Reshaping a minibinder for a Streptomyces holo-ACP synthase

The starting design is a 65-residue minibinder with three helices and a long tail, set against holo-ACP synthase from an unclassified Streptomyces. All structures and outcomes here are model predictions, and none comes from an experiment.

Target: MSIPERLAGAWAALRGGGRGAGPVPVRVGPGAGPVPVRVGLDLLSVTRFERIARHPGGRRMVFRPDELVYAESLGEERRAEHLAGRFCAKEAVAKALGHGLGQGLGWRDIEITRDGLGAPGARLHGRAQHLADLQGVTGVVLSLSHQDGLAVCVAVAHGAFGRSHNRRRET

Starting binder: MEKISKEIFKNPEIKKSMKKVVKSSKKDAKKDFKKLAEAIKKFVKKDYGLKVEPFSDNPRFKIES

Predicted structure:
């Protein structure tokens, strides 16, 4: 039995019956000056994600090697919270891009970075970067919080969401 | 534009709401998450002058089932 098959029950429990929930768009209409943004939110149970994160194969399915380096330096409980927060962030970013993880977007295609101060950021790879380009997304910023077995993330994708080719002014 | 996107995270009401969500009991977490979504919609409406479509997303976790 493959690792994905061993973890099917854990994945189902984690997803809560909802399928890669649709985008949470924030639309810009008449009178607005700034370009459109899209917002993705996610709320995650640390303990439910822990069932996947305890398996090395489960971790490798979700996280790039660079994302695991810092997590490996933590004690088990803090590692579980850290990885759950990062998965929550990947979900929020995917929602901001208008797609669900595991439906054409790989979890590893959305990298959650860590700057020198420990603050999270997002770097897109592969299909996630391709979809961002198609939508005119030029960047993604996020805020992540986790405590007491819960994680929450807000991700904001910004850019020209399908309008730039109609602009009279060009570079 | 990226500057405006980052302003969402500087908003004290949104920051406070995010902290409240993670400090919630399991019973209250979904409710507090919806309040966070409303705070973000309010901020975006204020800064952009637009209606915001409802957040249709459910949390990734399954409460009670």
């Amino acid at each position: 039995m493959s690792i994905p098959e061993r973890l099917a029950g854990a994945w189902a429990a984690l997803r809560g019956g909802g399928r890669g929930a649709g985008p949470v768009p924030v639309r810009v209409g008449p009178g607005a000056g700034p370009v459109p943004v899209r917002v993705g939110l996610d709320l995650l149970s640390v303990t439910r994600f822990e069932r996947i994160a305890r398996h090395p194969g489960g971790r490798r399915m979700v996280f790039r090697p660079d994302e695991l380096v810092y997590a490996e330096s933590l004690g088990e409980e803090r590692r579980a919270e850290h990885l759950a927060g990062r998965f929550c962030a990947k979900e929020a970013v995917a929602k901001a891009l208008g797609h669900g993880l595991g439906q054409g977007l790989g979890w590893r295609d959305i990298e959650i970075t860590r700057d020198g101060l420990g603050a999270p950021g997002a770097r897109l790879h592969g299909r996630a970067q391709h979809l961002a380009d198609l939508q005119g997304v030029t960047g993604v910023v996020l805020s992540l919080s986790h405590q007491d077995g819960l994680a929450v993330c807000v991700a904001v994708a910004h850019g020209a969401f399908g309008r730039s080719h109609n602009r009279r002014r060009e570079t | 534009m990226e500057k405006i996107s980052k302003e969402i995270f500087k908003n004290p009401e949104i920051k406070k709401s995010m902290k409240k969500v993670v400090k919630s009991s399991k019973k209250d977490a979904k409710k507090d998450f919806k309040k966070l979504a409303e705070a973000i919609k309010k901020f975006v409406k204020k800064d952009y002058g637009l209606k915001v479509e409802p957040f249709s997303d459910n949390p990734r976790f399954k409460i009670e089932s």

The helices lie across the target's β-strands. The first sits by target V141, V156 and H158, the second covers target S143 to Q147 and V152, and the third rests on target V39 to L43. The tail reaches target R48 and K95. Each step alters the current lead, initially this design, and is judged against it.

Step 1 is V22P, which is far inferior by the score. In the second helix, binder V22 nestles against target S145, H146, Q147, A151 and V152. With proline, the model cannot place the binder reliably. Proline lacks a backbone NH and probably distorts the helix at a closely fitted spot.

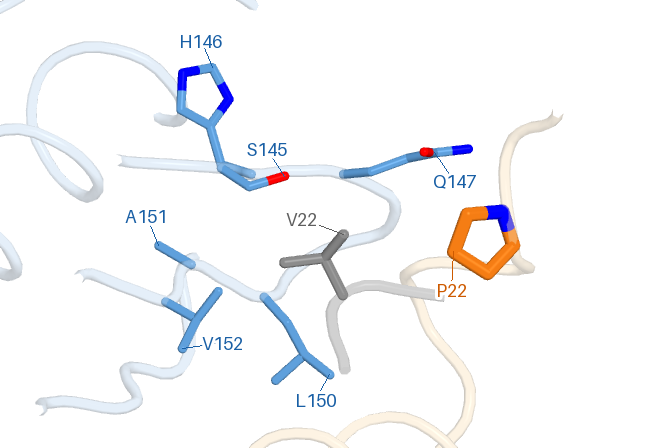
V22P laid onto the earlier pose near target S145 to Q147 and V152, with the old side chain gray, the new one orange and target residues blue. These views use one predicted model apiece and draw its polar contacts as dashes; the description keeps to bonds found in a majority of the models.

Step 2, F55D, is superior by the score and becomes the current lead. The tail's phenylalanine leaned on target V24, whereas aspartate only grazes target V26. The binder shifts, bringing its R60 against target K95 while losing some hydrophobic packing and a hydrogen bond to target R48. These contacts do not readily explain the gain.

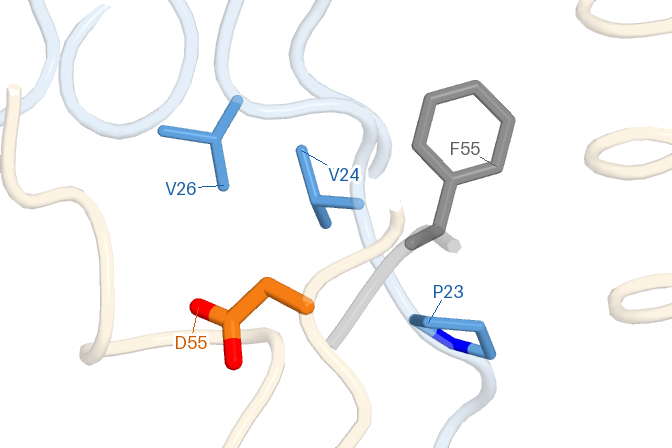
F55D near target P23, V24 and V26, with the old binder laid onto the new pose.

Step 3 combines F9W+A37G+K51L+E53R, and the result is far inferior. No dependable pose remains. Binder F9, in the first helix, lay on target V141 to S143, V154 and V156, where tryptophan may be too bulky. The tail's E53 had a salt bridge and a backbone hydrogen bond with target R27, which arginine could repel. Binder A37 and K51 made only slight contact, though glycine may loosen the third helix. No single change can be blamed.

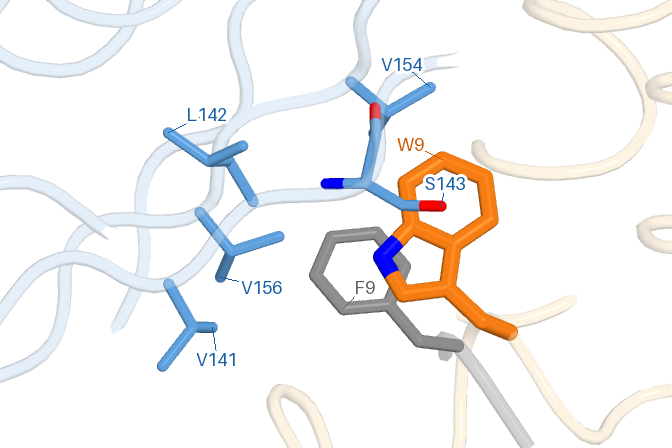
F9W laid onto the earlier pose, beside target V141 to S143, V154 and V156.

Step 4 tries K30E, and it scores as inferior. This third-helix lysine brushed target G17 and L43, and glutamate brushes only the latter. The pose moves and binder R60 leaves target K95, so the charge reversal may act indirectly.

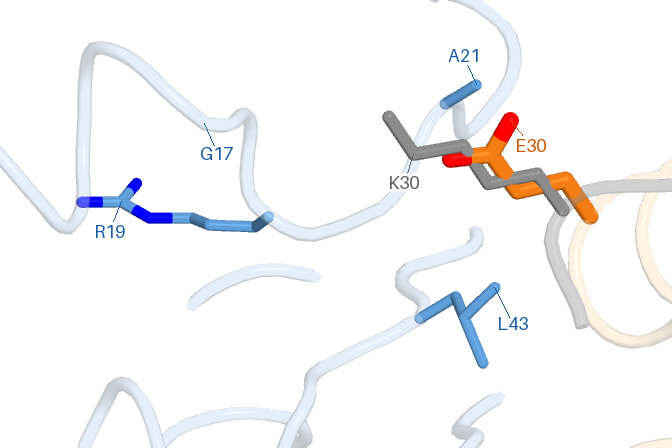
K30E with target G17, R19, A21 and L43.

Step 5 makes F9A, a superior design that takes over as the current lead. Alanine gives up most of the ring's packing but still touches target V141, and a backbone hydrogen bond forms to target S143. In the shifted pose, binder S5 and K6 meet target V141 and binder S5 hydrogen-bonds to target H158, though binder I4 and R60 lose contacts. A small side chain seems to let the first helix settle better on the strands.

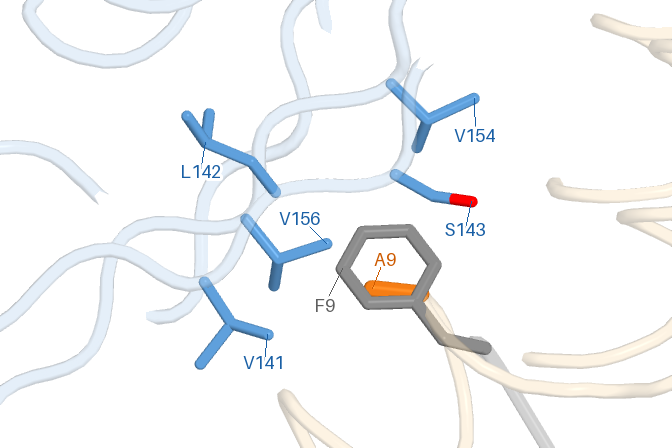
F9A against target V141 to S143, V154 and V156.

Step 6, S5A, leaves the score about level, so the current lead stays. The pose shifts, and alanine keeps the serine's packing on target V141, V156 and H158 without the hydrogen bond to the histidine. That bond appears dispensable.

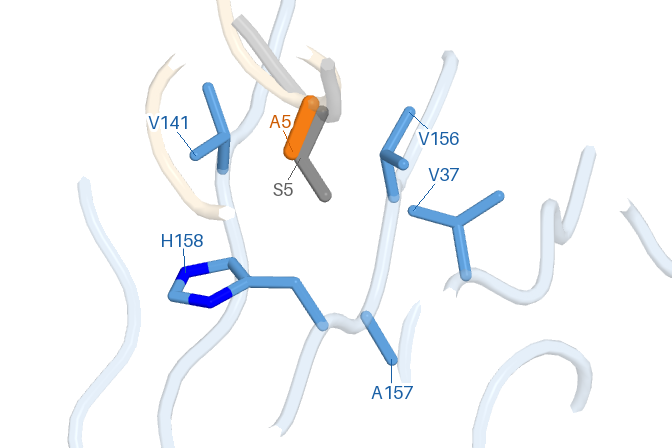
S5A beside target V141, V156 and H158.

Step 7 is K30M, which is neither superior nor inferior and is not kept. Methionine skims target L43 just as lysine did, despite a shift in pose. This suggests that step 4 suffered more from adding a negative charge than from removing a positive one.

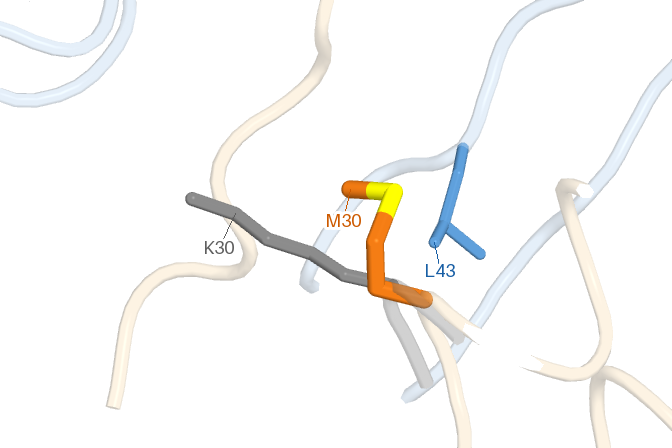
K30M next to target L43.

Step 8 pairs M1S+K62N, and the pair is superior by the score, making it the current lead. The binder's opening methionine lay against target V35, V37, H158 and G159; serine instead hydrogen-bonds to the backbone of target G159. In the tail, K62 had no lasting contact, while asparagine lightly meets target S45 and R48. The pose also moves, and either change could be responsible.

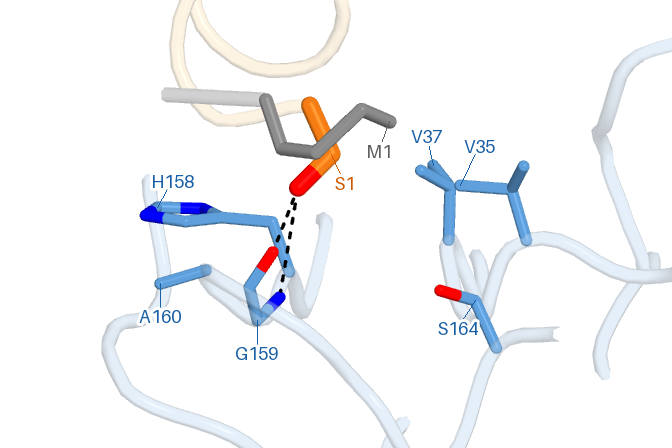
M1S among target V35, V37, H158 and G159.

Step 9 brings K19Q+F33Y+P54V+D57S. It is superior, and all four changes pass into the current lead. In the third helix, tyrosine keeps the phenylalanine's packing on target L41, D42, L43 and V152 and adds hydrogen bonding to the backbone of the first two. Tail positions 54 and 57 had no stable contacts, but now valine rests on target V39 and L41, and serine makes a backbone hydrogen bond with target K95. Binder Q19, like the lysine before it, just reaches target S145.

As the pose adjusts, binder D55 also pairs backbone to backbone with target V39. Replacing the neighboring proline may help the tail lie along the target's strand, although the credit belongs to the group.

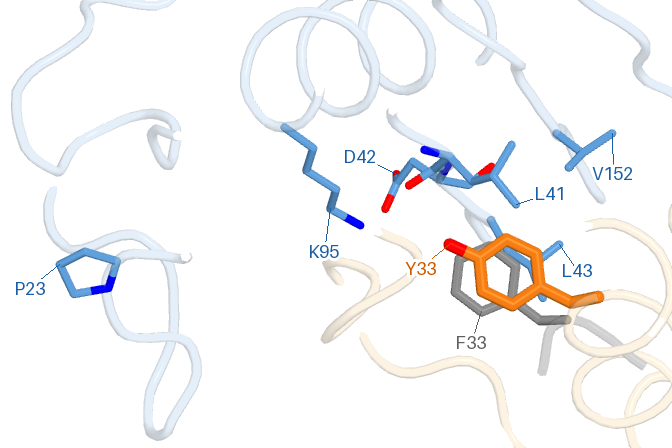
F33Y with target L41, D42, L43 and V152.

Step 10, I40V+R60E, comes out inferior. Binder I40, in the third helix, spanned target V39, L41 and V154, but the shorter valine reaches only the first. The tail's R60 lay on target F87 and formed a salt bridge with target E91. Glutamate moves away to target L14 and L44, with a backbone hydrogen bond to target L43. Thinner packing and the lost charge pair are both plausible costs.

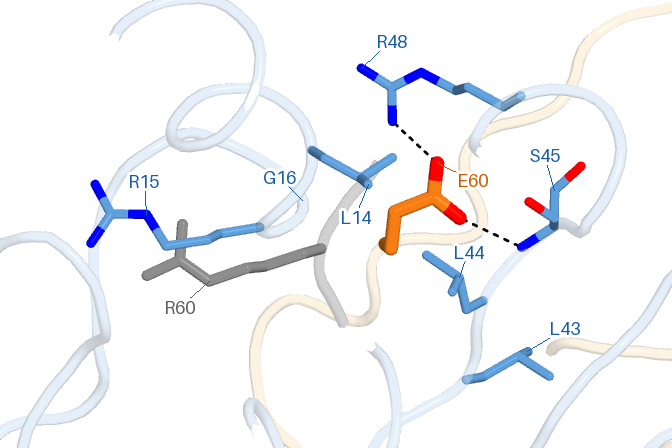
R60E near target L14, L43, L44 and R48.

With I8V+Y33F, step 11 is inferior by the score. Valine still touches target V156, as the first helix's isoleucine did. Phenylalanine keeps the ring contacts but cannot hydrogen-bond to the backbone of target L41 and D42. The missing hydroxyl is the more visible loss, though the smaller residue 8 may contribute.

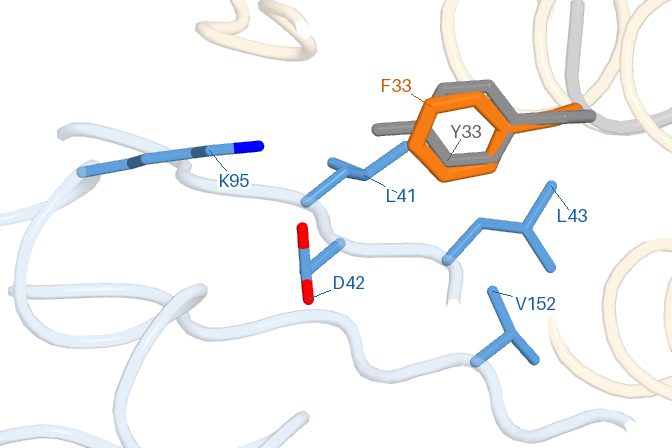
Y33F against target L41, D42, L43 and V152.

Step 12 tests Y33H+R60V+I63L+E64M, and the score marks it inferior. Histidine stays on target L41 to L43 but loses the tyrosine's hydrogen bonding and its reach to target V152. Valine at 60 retains contact with target F87 and E91, without the salt bridge. Further along the tail, leucine at 63 trades target L43, S45 and L150 for R48, and position 64 makes no consistent contact either way. Any of these losses could matter.

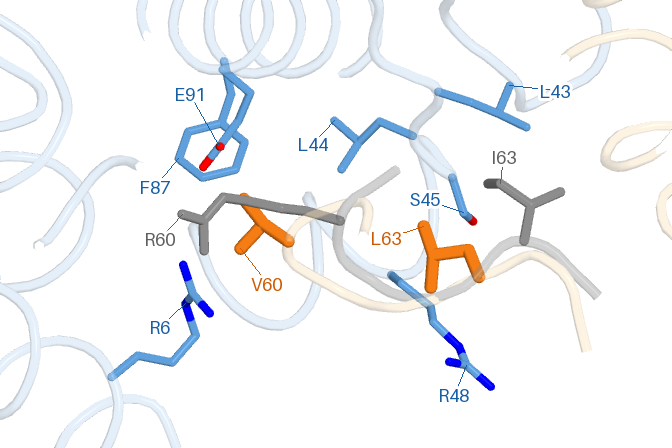
R60V and I63L with target L43, S45, R48, F87 and E91.

Step 13, L50I+S65D, makes little difference, and the current lead holds. Either side chain at binder position 50, early in the tail, rests on target P36. Neither serine nor aspartate at the tail's tip engages the target steadily.

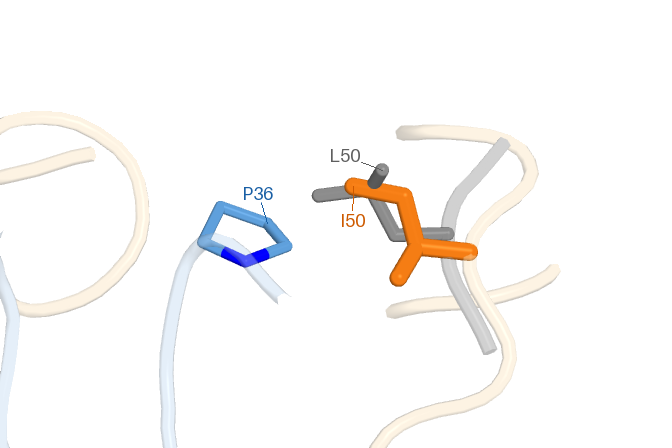
L50I beside target P36.

Step 14 is I8A, and it proves far inferior. Binder I8 sat on target V156; with alanine, the model finds no trustworthy pose. Since valine preserved that contact in step 11, the position probably needs more hydrophobic bulk than a methyl group, whether to grip the target or to support the binder's fold.

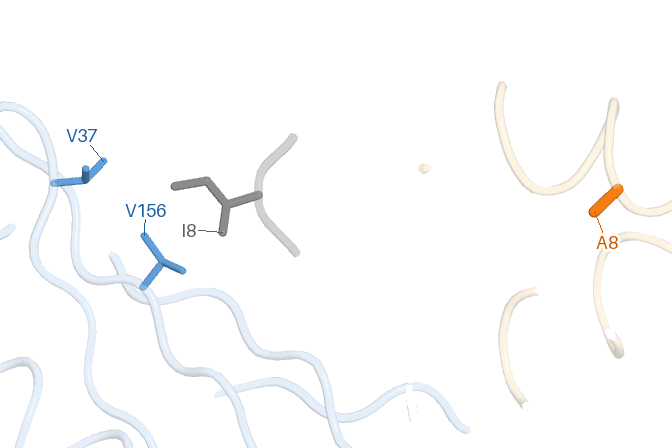
I8A laid onto the earlier pose, near target V37 and V156.

Step 15 applies S5A to the current lead, and the score is essentially unchanged. Alanine again drops the hydrogen bond to target H158 while keeping the packing, and both it and binder K6 pick up target V141. Either small residue seems to fit, and serine stays.

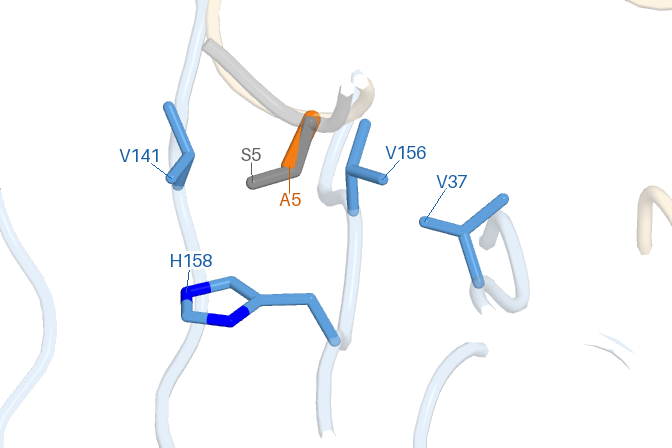
S5A with target V37, V141, V156 and H158.

Step 16, L50I alone, scores about the same and is not adopted. Isoleucine takes the leucine's place on target P36. Binder A9 loses its backbone hydrogen bond to target S143 at no evident cost.

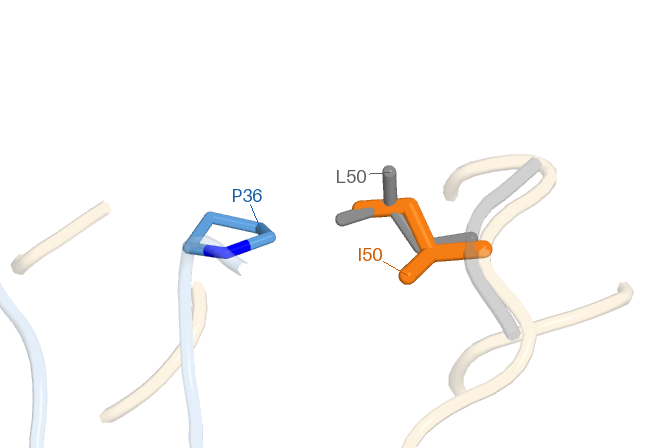
L50I against target P36.

Step 17 tries P59V, which roughly ties with the current lead and does not replace it. The tail's proline touched target L43, whereas valine touches target E91, and binder F61 gains a backbone hydrogen bond with target S45. The exchange appears to be an even one.

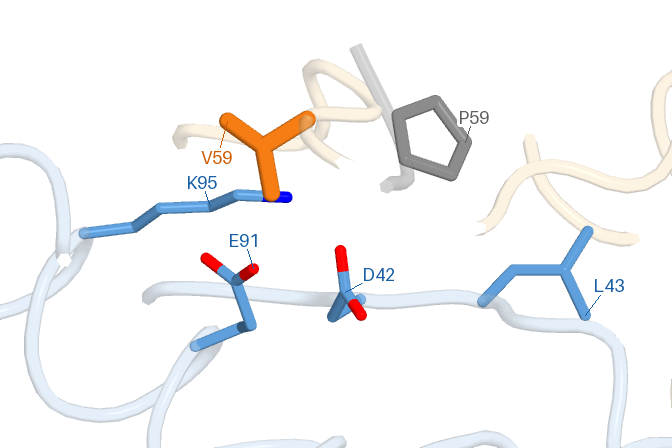
P59V near target D42, L43, E91 and K95.

The best design overall is the one from step 9, carrying M1S+F9A+K19Q+F33Y+P54V+F55D+D57S+K62N. It is far superior to the start by the score, and the model is confident in its predicted interface.

Final binder: SEKISKEIAKNPEIKKSMQKVVKSSKKDAKKDYKKLAEAIKKFVKKDYGLKVEVDSSNPRFNIES

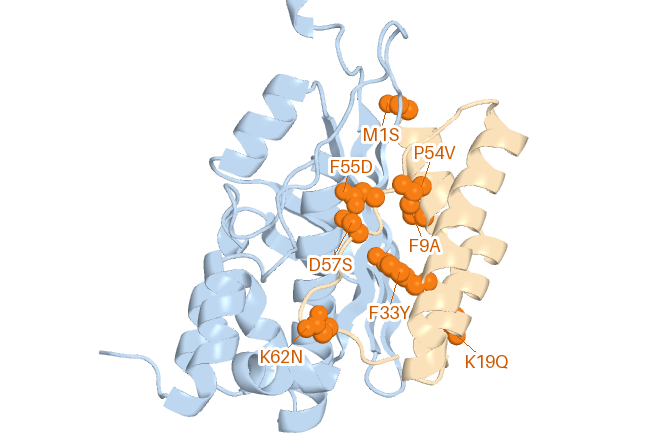
The final complex, with the target pale blue, the binder pale orange and side chains that differ from the start as orange spheres.

The predictions favor a binder that covers this target's strands with well-sized hydrophobic side chains: I8 on target V156, M18 and V22 around target V152, and I40 on target V39, L41 and V154. Binder position 9 does better with alanine than phenylalanine, and position 5 accepts serine or alanine. Tyrosine is the preferred residue at 33, offering both a ring and a hydroxyl for the backbone of target L41 and D42, though it was only varied alongside other changes.

In the tail, they favor aspartate over phenylalanine at 55 and a backbone that pairs with target V39 and L41. The best design also sets V54 on that strand, F61 against target F49, I52 and F87, and R60 opposite target E91, though none was tested alone. Binder positions 50 and 59 tolerate the modest swaps tried. The clearest things to avoid are proline at 22 and alanine at 8, followed by glutamate at 30.